Minibinder mutations against a DUF1064 domain-containing protein

The binder covers a broad surface of a DUF1064 domain-containing protein: a short strand, helix and loop near the N terminus, and an exposed strand edge further along the chain with basic residues beside it. All structures and binding outcomes described here are computed predictions, and none comes from an experiment.

Target sequence: MRRKSTDNTDTMTASEFRRLISGDLPRNSITIGNRKVLNATKTEENGVIFDSRLERYMHDLLKSHGIGFLFQKRYTLQEPFTYNGENVRAITYTLDFYLPDYDMAIDTKGMATQQGKLRIKMLKRLFADLGRTTTIELPRTKDECAALVARLTSNR

Starting binder, 68 residues: QILEISKKERKALEDFRADPSKAEGASKAINSLVSKSYEDGGSGTYHRTYSLAELKVMADRVLNALDQ

Predicted complex (target, then binder):
Amino acid sequence: MRRKSTDNTDTMTASEFRRLISGDLPRNSITIGNRKVLNATKTEENGVIFDSRLERYMHDLLKSHGIGFLFQKRYTLQEPFTYNGENVRAITYTLDFYLPDYDMAIDTKGMATQQGKLRIKMLKRLFADLGRTTTIELPRTKDECAALVARLTSNR
Amino acid sequence: QILEISKKERKALEDFRADPSKAEGASKAINSLVSKSYEDGGSGTYHRTYSLAELKVMADRVLNALDQ
């Protein structure tokens, strides 16, 4: 029997799912219905809050080119623990964009501070421990964001 | 990793397959499932827009795989 379990619990492996939704799709055109949200500059009607103007610029650029991304993905770089009765909070990192189709992480602000630079190093360690070869891009200007997206779309 | 597809997500895909005007719900279901499929020590929400043709192929493939 090839069927899955009960009607209450439909399951498949994550890699099977990703394969199903990524292979041999019809030629893409961006649905016009989302154009209005690309022009928002303040409180976002799509429920997205930006940390910076560069993050906003990159977000709009990815959407306008039809590139899927995980937005503001939060990683635990170090789990919380107890030290001599004191609760030590987790160290976390919020990644601006992860592009699954390219296995690429993009951060528009991580090089701005020494703490950000440290957390990027910790993120690299986390990825290495997971056996990942994820590309990490750190554009600092609109021109760098545009060049990055141009590179991604020219390889399609 | 085992990806669980909720009844709400499945229904959204089924509703779209029966009625193309239900594309928004199917799009949200696919994006929710993509988000859940990436377990790598972080969490986030997946953002993508789809054409109707893409959604039809995706919904058919997912539902067919569940119902084999």

The binder has three helices and two strands. Its first strand pairs with the target backbone around M12, and its second pairs with target F69 and F71. Its second and third helices cover a hydrophobic patch formed by target F17, L20, I21, L25 and P26. Every mutation below is in the binder, and each design is made from and compared with the parent, meaning the best design so far.

Should Y50→H and A65→I be made, recognition of the target is predicted to stay about the same. In the third helix, isoleucine rests against target M12 and L20, which alanine only grazes. In the loop after the second strand, histidine gives up the tyrosine's faint contact with target T31. The added hydrophobic contact brings no net gain in this pairing, and the starting binder remains the parent.

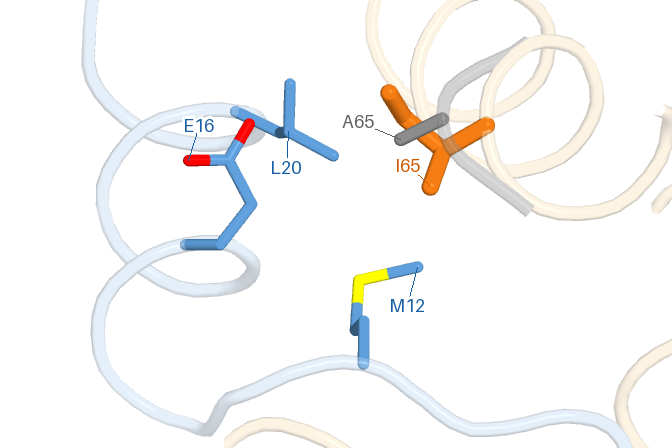
A65→I beside target M12, E16 and L20, with the old side chain gray, the new one orange and target residues blue. Here and below, any dashes link polar atoms that lie close in one sampled model; only those that persist from model to model count as bonds in the text.

Against the target, the form with L3→G and E54→S is expected to perform worse than the parent. Glycine keeps the first strand's backbone hydrogen bond to target M12 but has no side chain to cover F17, and binder Q1 lets go of target A14. Serine in the third helix gains a hydrogen bond to the backbone of target P26. A looser, less hydrophobic first strand probably outweighs that gain.

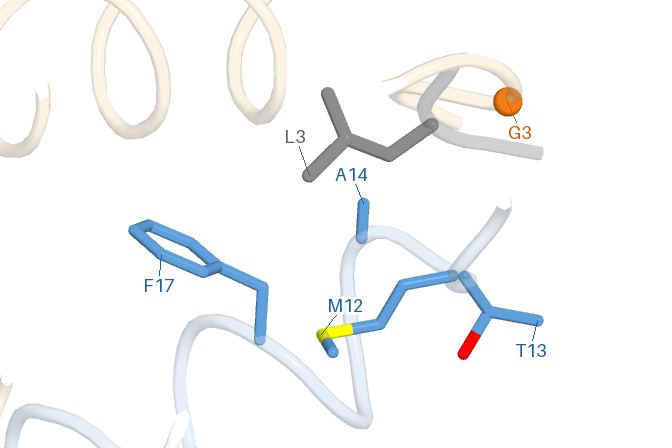
L3→G with target M12, T13, A14 and F17.

The predicted affinity of the variant with S43→P and T49→D comes out ahead of the parent's. Loop residue 49, which as threonine only brushes target N34, now forms a salt bridge with target K63, hydrogen bonds to the T43 backbone and lies against K42. Nearby, binder H47 gains a hydrogen bond to target H59. Proline, in the loop before the second strand, loses the serine's backbone bond to target R74 in this model. The aspartate is the more obvious source of the gain, although proline may help by stiffening its loop. This design becomes the parent.

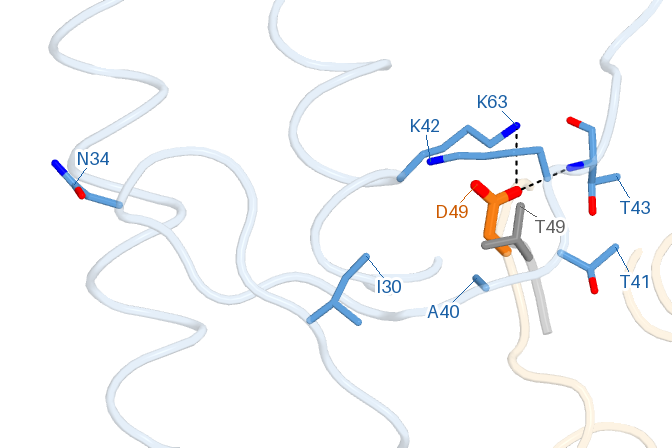
T49→D with target residues including K42, T43 and K63.

Under E4→L and R48→F, modelled binding is far worse. Leucine in the first strand makes closer contact with target T11. Phenylalanine, just after the second strand, lies against target I67 and G68 but cannot replace the arginine's hydrogen bond to the G66 backbone. Its binder neighbours H47 and D49 also lose their hydrogen bonds to target H59 and T43, which suggests that this whole stretch is disturbed.

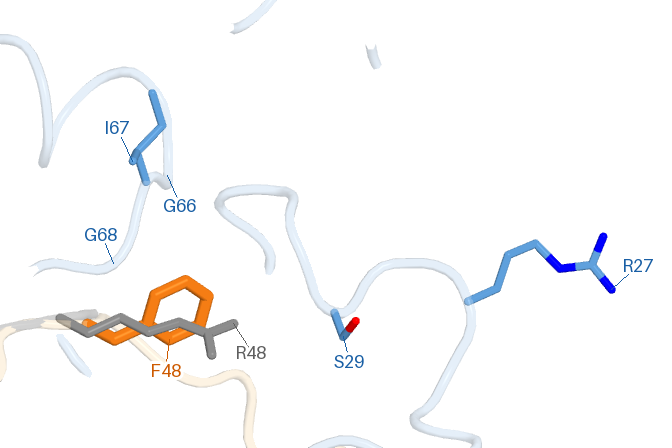
R48→F with target residues including G66, I67 and G68.

Should I5→L and G41→D be made, recognition is predicted to improve. The glycine in the loop after the second helix hardly engages the target, whereas aspartate forms salt bridges with target K73 and R132 and sits against Y75. Leucine keeps residue 5's backbone bond to target D10 but loses the contact with M12. An acid placed between basic side chains is the likelier cause of the gain. Both mutations pass into the new parent.

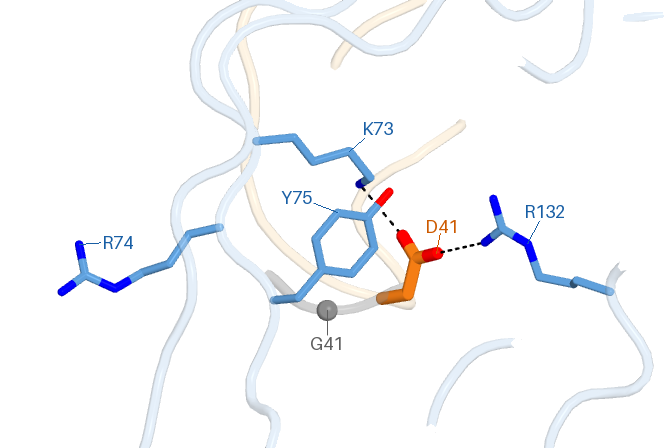
G41→D with target K73, R74, Y75 and R132.

The form with V34→T, K36→R, E39→A and N64→D performs better than the parent in the prediction. In the second helix, residue 34 shifts its contact from target F17 to I21. Alanine 39 just reaches target K73, while residues 36 and 64 have no lasting target contact before or after. Binder L3 also picks up target A14. These small changes do not clearly explain the gain, but all four mutations are carried forward in the parent.

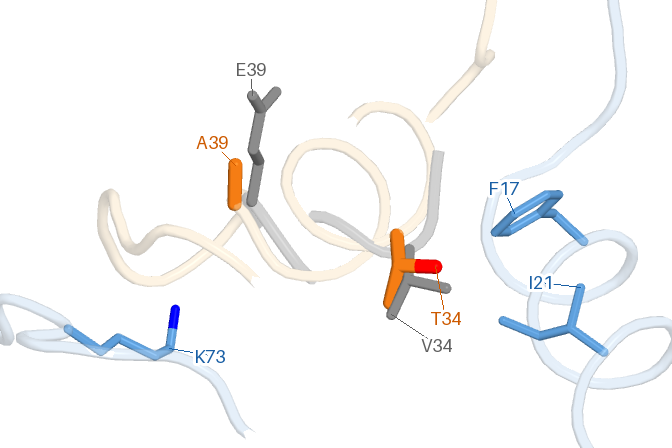
V34→T and E39→A with target F17, I21 and K73.

With N31→L, A53→K, L66→F and D67→H, computed affinity comes out behind the parent's. At the end of the third helix, phenylalanine keeps the leucine's contacts with target D10, T11 and M12 and adds T9 and F17, while histidine grazes T9. Lysine 53 meets target P26 as alanine does, and residue 31 loses a faint contact with target T43. The contacts leave the decline unexplained, and they show that touching more of the target need not help.

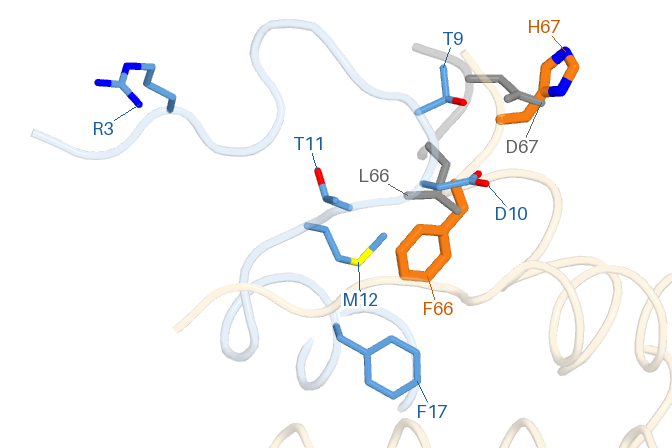
L66→F and D67→H with target residues including T9, D10, T11, M12 and F17.

Under P43→K and Y46→E, predicted binding is far worse, and the binder cannot be placed reliably on the target. In the parent, Y46 on the second strand lies across target G68, F69, L70 and P100, a largely nonpolar surface that should suit a carboxylate poorly. Lysine 43 would also bring positive charge near target R74. Either mutation could contribute.

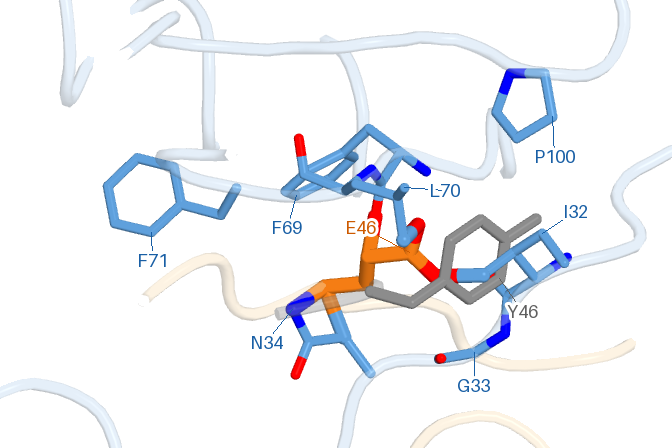
Y46→E with target residues including F69, L70, F71 and P100.

Should P43→N and D49→T be made, recognition is expected to deteriorate. Asparagine keeps the backbone hydrogen bond that proline makes to target R74 in the current parent, but not the ring's close fit against that residue. Threonine 49 touches target T41 and gives up the K63 salt bridge, the T43 hydrogen bond and the K42 contact. This supports the idea that the aspartate matters.

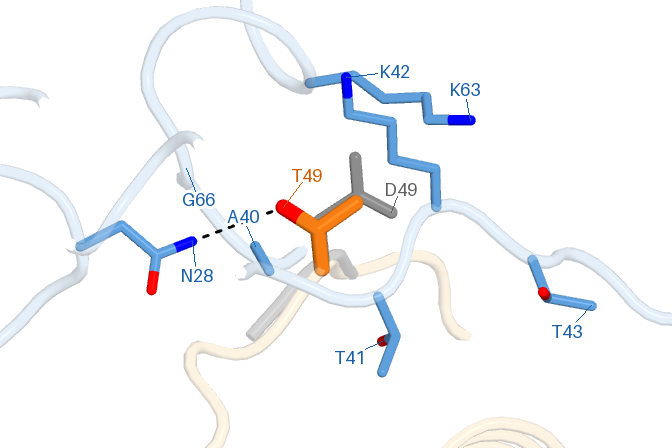
D49→T with target residues including T41, K42, T43 and K63.

Against the target, the form with P43→H and D49→E is predicted to perform worse than the parent. Histidine likewise retains only the backbone bond to target R74. Glutamate preserves the charge at 49, yet it merely lies against target K63, without the salt bridge or the bond to T43. Side-chain length may matter here as well as charge, though the loss of proline clouds the comparison.

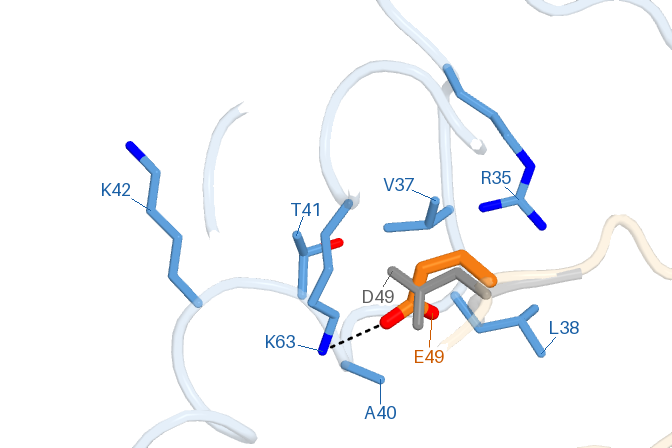
D49→E with target residues including T41, K42 and K63.

The modelled affinity of the variant with I2→T, S35→F, H47→F and R48→K comes out far behind. Phenylalanine 47 preserves the strand pairing and the contacts with target F69 and F71, but it loses target E45 and H59, and its ring cannot make the histidine's hydrogen bond. Residue 48 loses a backbone hydrogen bond to target T43, residue 2 leaves target T13, and binder D41 loses its salt bridge to target K73. Closer contact between phenylalanine 35 and target L70 apparently cannot make up for these losses.

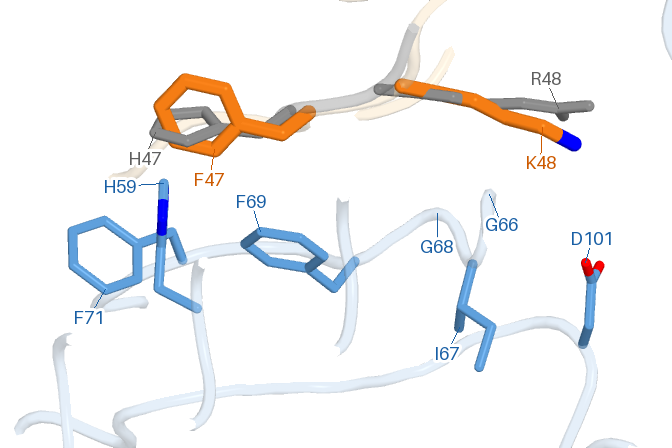
H47→F and R48→K with target residues including H59, G68, F69 and F71.

Under A23→D, I30→W, Y46→T and A65→L, computed binding is far worse, with no dependable model of the complex. Threonine is probably too small to cover target L70 and P100 as the tyrosine does. In the parent, A23 touches target T41, I30 grazes F17 and A65 sits near M12 and L20, so added charge or bulk at those sites may share the blame.

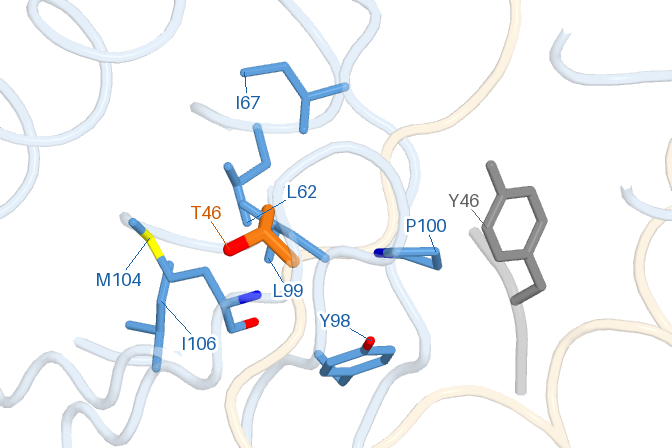
Y46→T, with the variant laid onto the parent's pose, among target residues including I67, Y98, L99 and P100.

Should D41→P, R48→M, D49→H and L66→F be made, recognition is predicted to deteriorate sharply. The binder's placement is too uncertain for new contacts to be read. The mutations remove the acids that pair with target K73, R132 and K63, a plausible cause, while also altering the side chains that meet target G68 and M12.

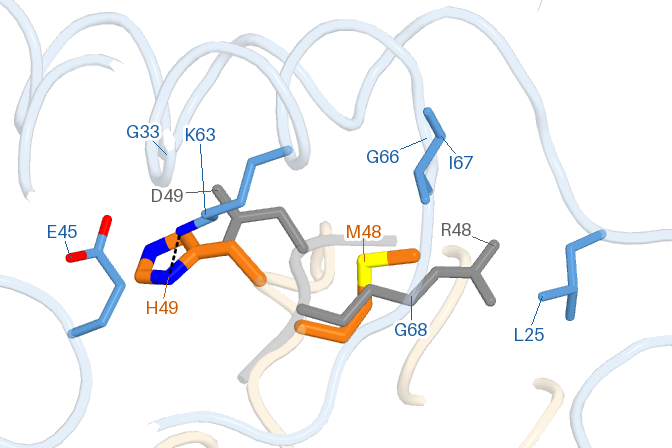
D49→H and R48→M with target residues including K63, G66, I67 and G68.

The form with P43→E and A65→K is expected to perform worse than the parent. Glutamate keeps the backbone bond to target R74 but forms no salt bridge with it, and the proline's ring contact is gone. Lysine 65 reaches target M12 and L20, bringing a charged group toward nonpolar side chains. Either the missing proline or that mismatch could account for the decline.

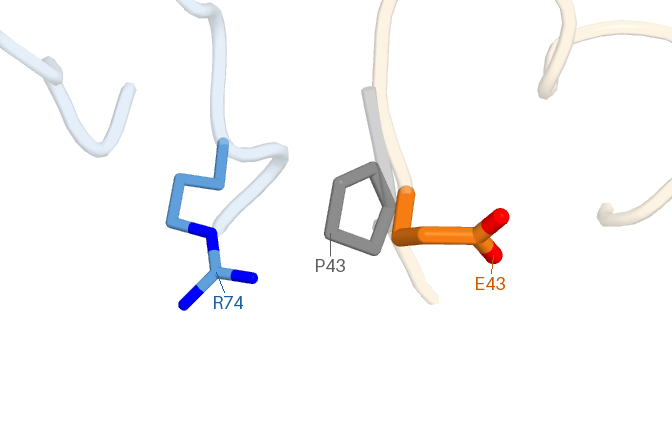
P43→E beside target R74.

Set against the parent, the predicted affinity of the variant with I2→T, L3→A, S27→T and D49→L comes out far behind. The first strand keeps its backbone bond to target M12, but its smaller side chains lose their hold on T11, T13, A14 and F17. In the second helix, residue 27 no longer hydrogen bonds to target T43. Leucine 49 touches target V37 and K63 without the aspartate's polar bonds. Weakening separate parts of the interface at once may explain the size of the drop.

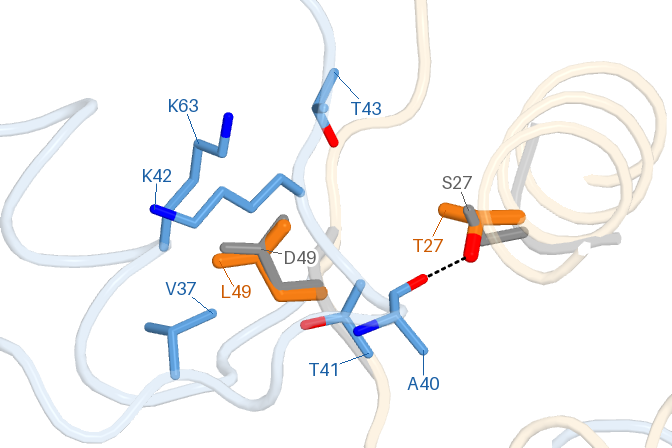
D49→L and S27→T with target residues including V37, K42, T43 and K63.

Under D41→P and R48→K, modelled binding is far worse. Proline 41 only skims target R74 and T76, forfeiting the salt bridges to K73 and R132. Lysine 48 stays against target G68, but the backbone bond to target T43 disappears and binder H47 parts from target H59. Both flanks of the second strand seem to suffer, even though the charge at 48 is preserved.

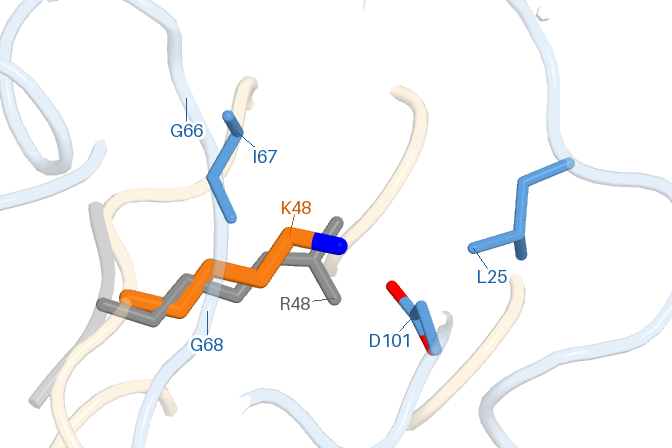
R48→K with target residues including G66, I67, G68 and D101.

Should I2→V and D49→L be made, recognition is expected to deteriorate. Valine holds target T11 but no longer reaches T13. Leucine lies against target T41 and K63, and binder H47 again loses target H59. Nonpolar contact at 49 appears to be a poor substitute for the aspartate's salt bridge and hydrogen bond.

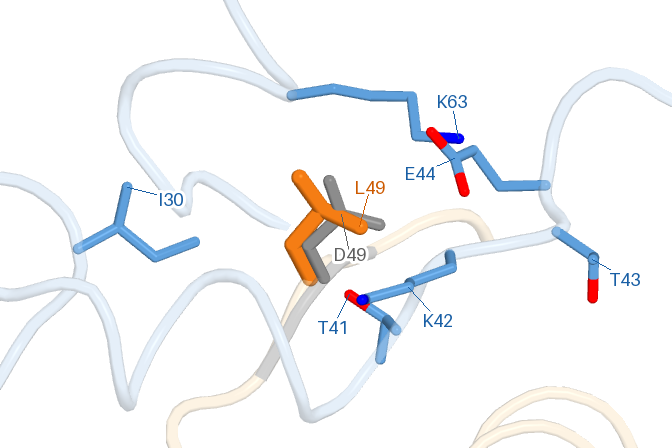
D49→L with target residues including T41, K42, T43 and K63.

Against the target, the form with D41→L and D67→G is computed to perform worse than the parent. Leucine keeps contact with target Y75 and adds L130, but cannot pair with the charges of K73 and R132. Residue 67 stays clear of the target in both forms. The lost salt bridges are the likelier cause, although glycine may also loosen the end of the third helix.

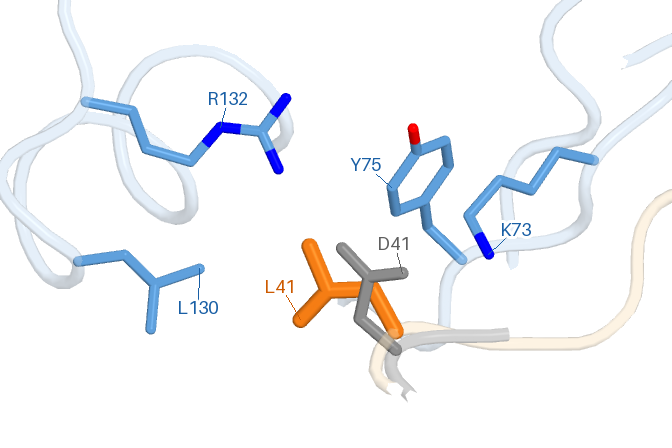
D41→L with target K73, Y75, L130 and R132.

The best design overall is the standing parent, which carries I5→L, V34→T, K36→R, E39→A, G41→D, S43→P, T49→D and N64→D. It is predicted to bind far better than the starting binder, and its interface is modelled with confidence.

Final sequence: QILELSKKERKALEDFRADPSKAEGASKAINSLTSRSYADDGPGTYHRDYSLAELKVMADRVLDALDQ

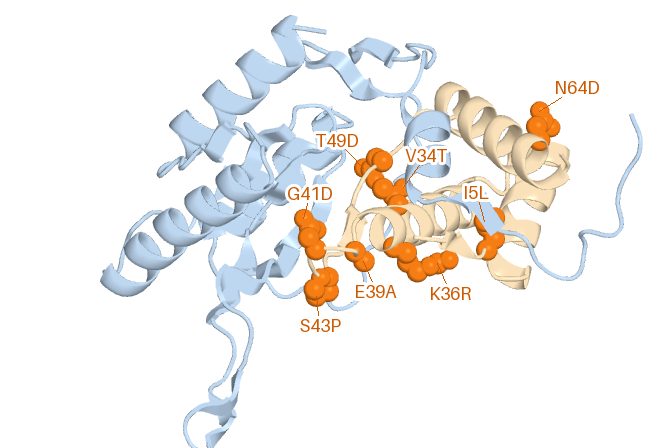
The whole final complex, with the target pale blue, the binder pale orange and side chains that differ from the start shown as orange spheres.

The predictions favor a binder that pairs backbones with the target around M12 and along F69 to F71, and covers the hydrophobic patch from target F17 to P26 with nonpolar side chains such as binder L33, V57, M58 and V62. On the binder's first strand they favor sizeable aliphatic residues at 2 and 3. On the second they favor tyrosine at 46, over target L70 and P100, and histidine at 47, bonded to target H59. In the flanking loops they favor aspartate at 41 for target K73 and R132, aspartate at 49 for target K63 and the T43 backbone, proline at 43 and arginine at 48.

Because the mutations come in groups, each of these preferences is an inference. Taken together, the predictions argue against shrinking binder residues 2 and 3, replacing P43 or Y46, or trading the polar side chains at 41, 47, 48 and 49 for hydrophobic ones. Even swaps that preserve charge, D49→E and R48→K, appear only in designs predicted to bind less well.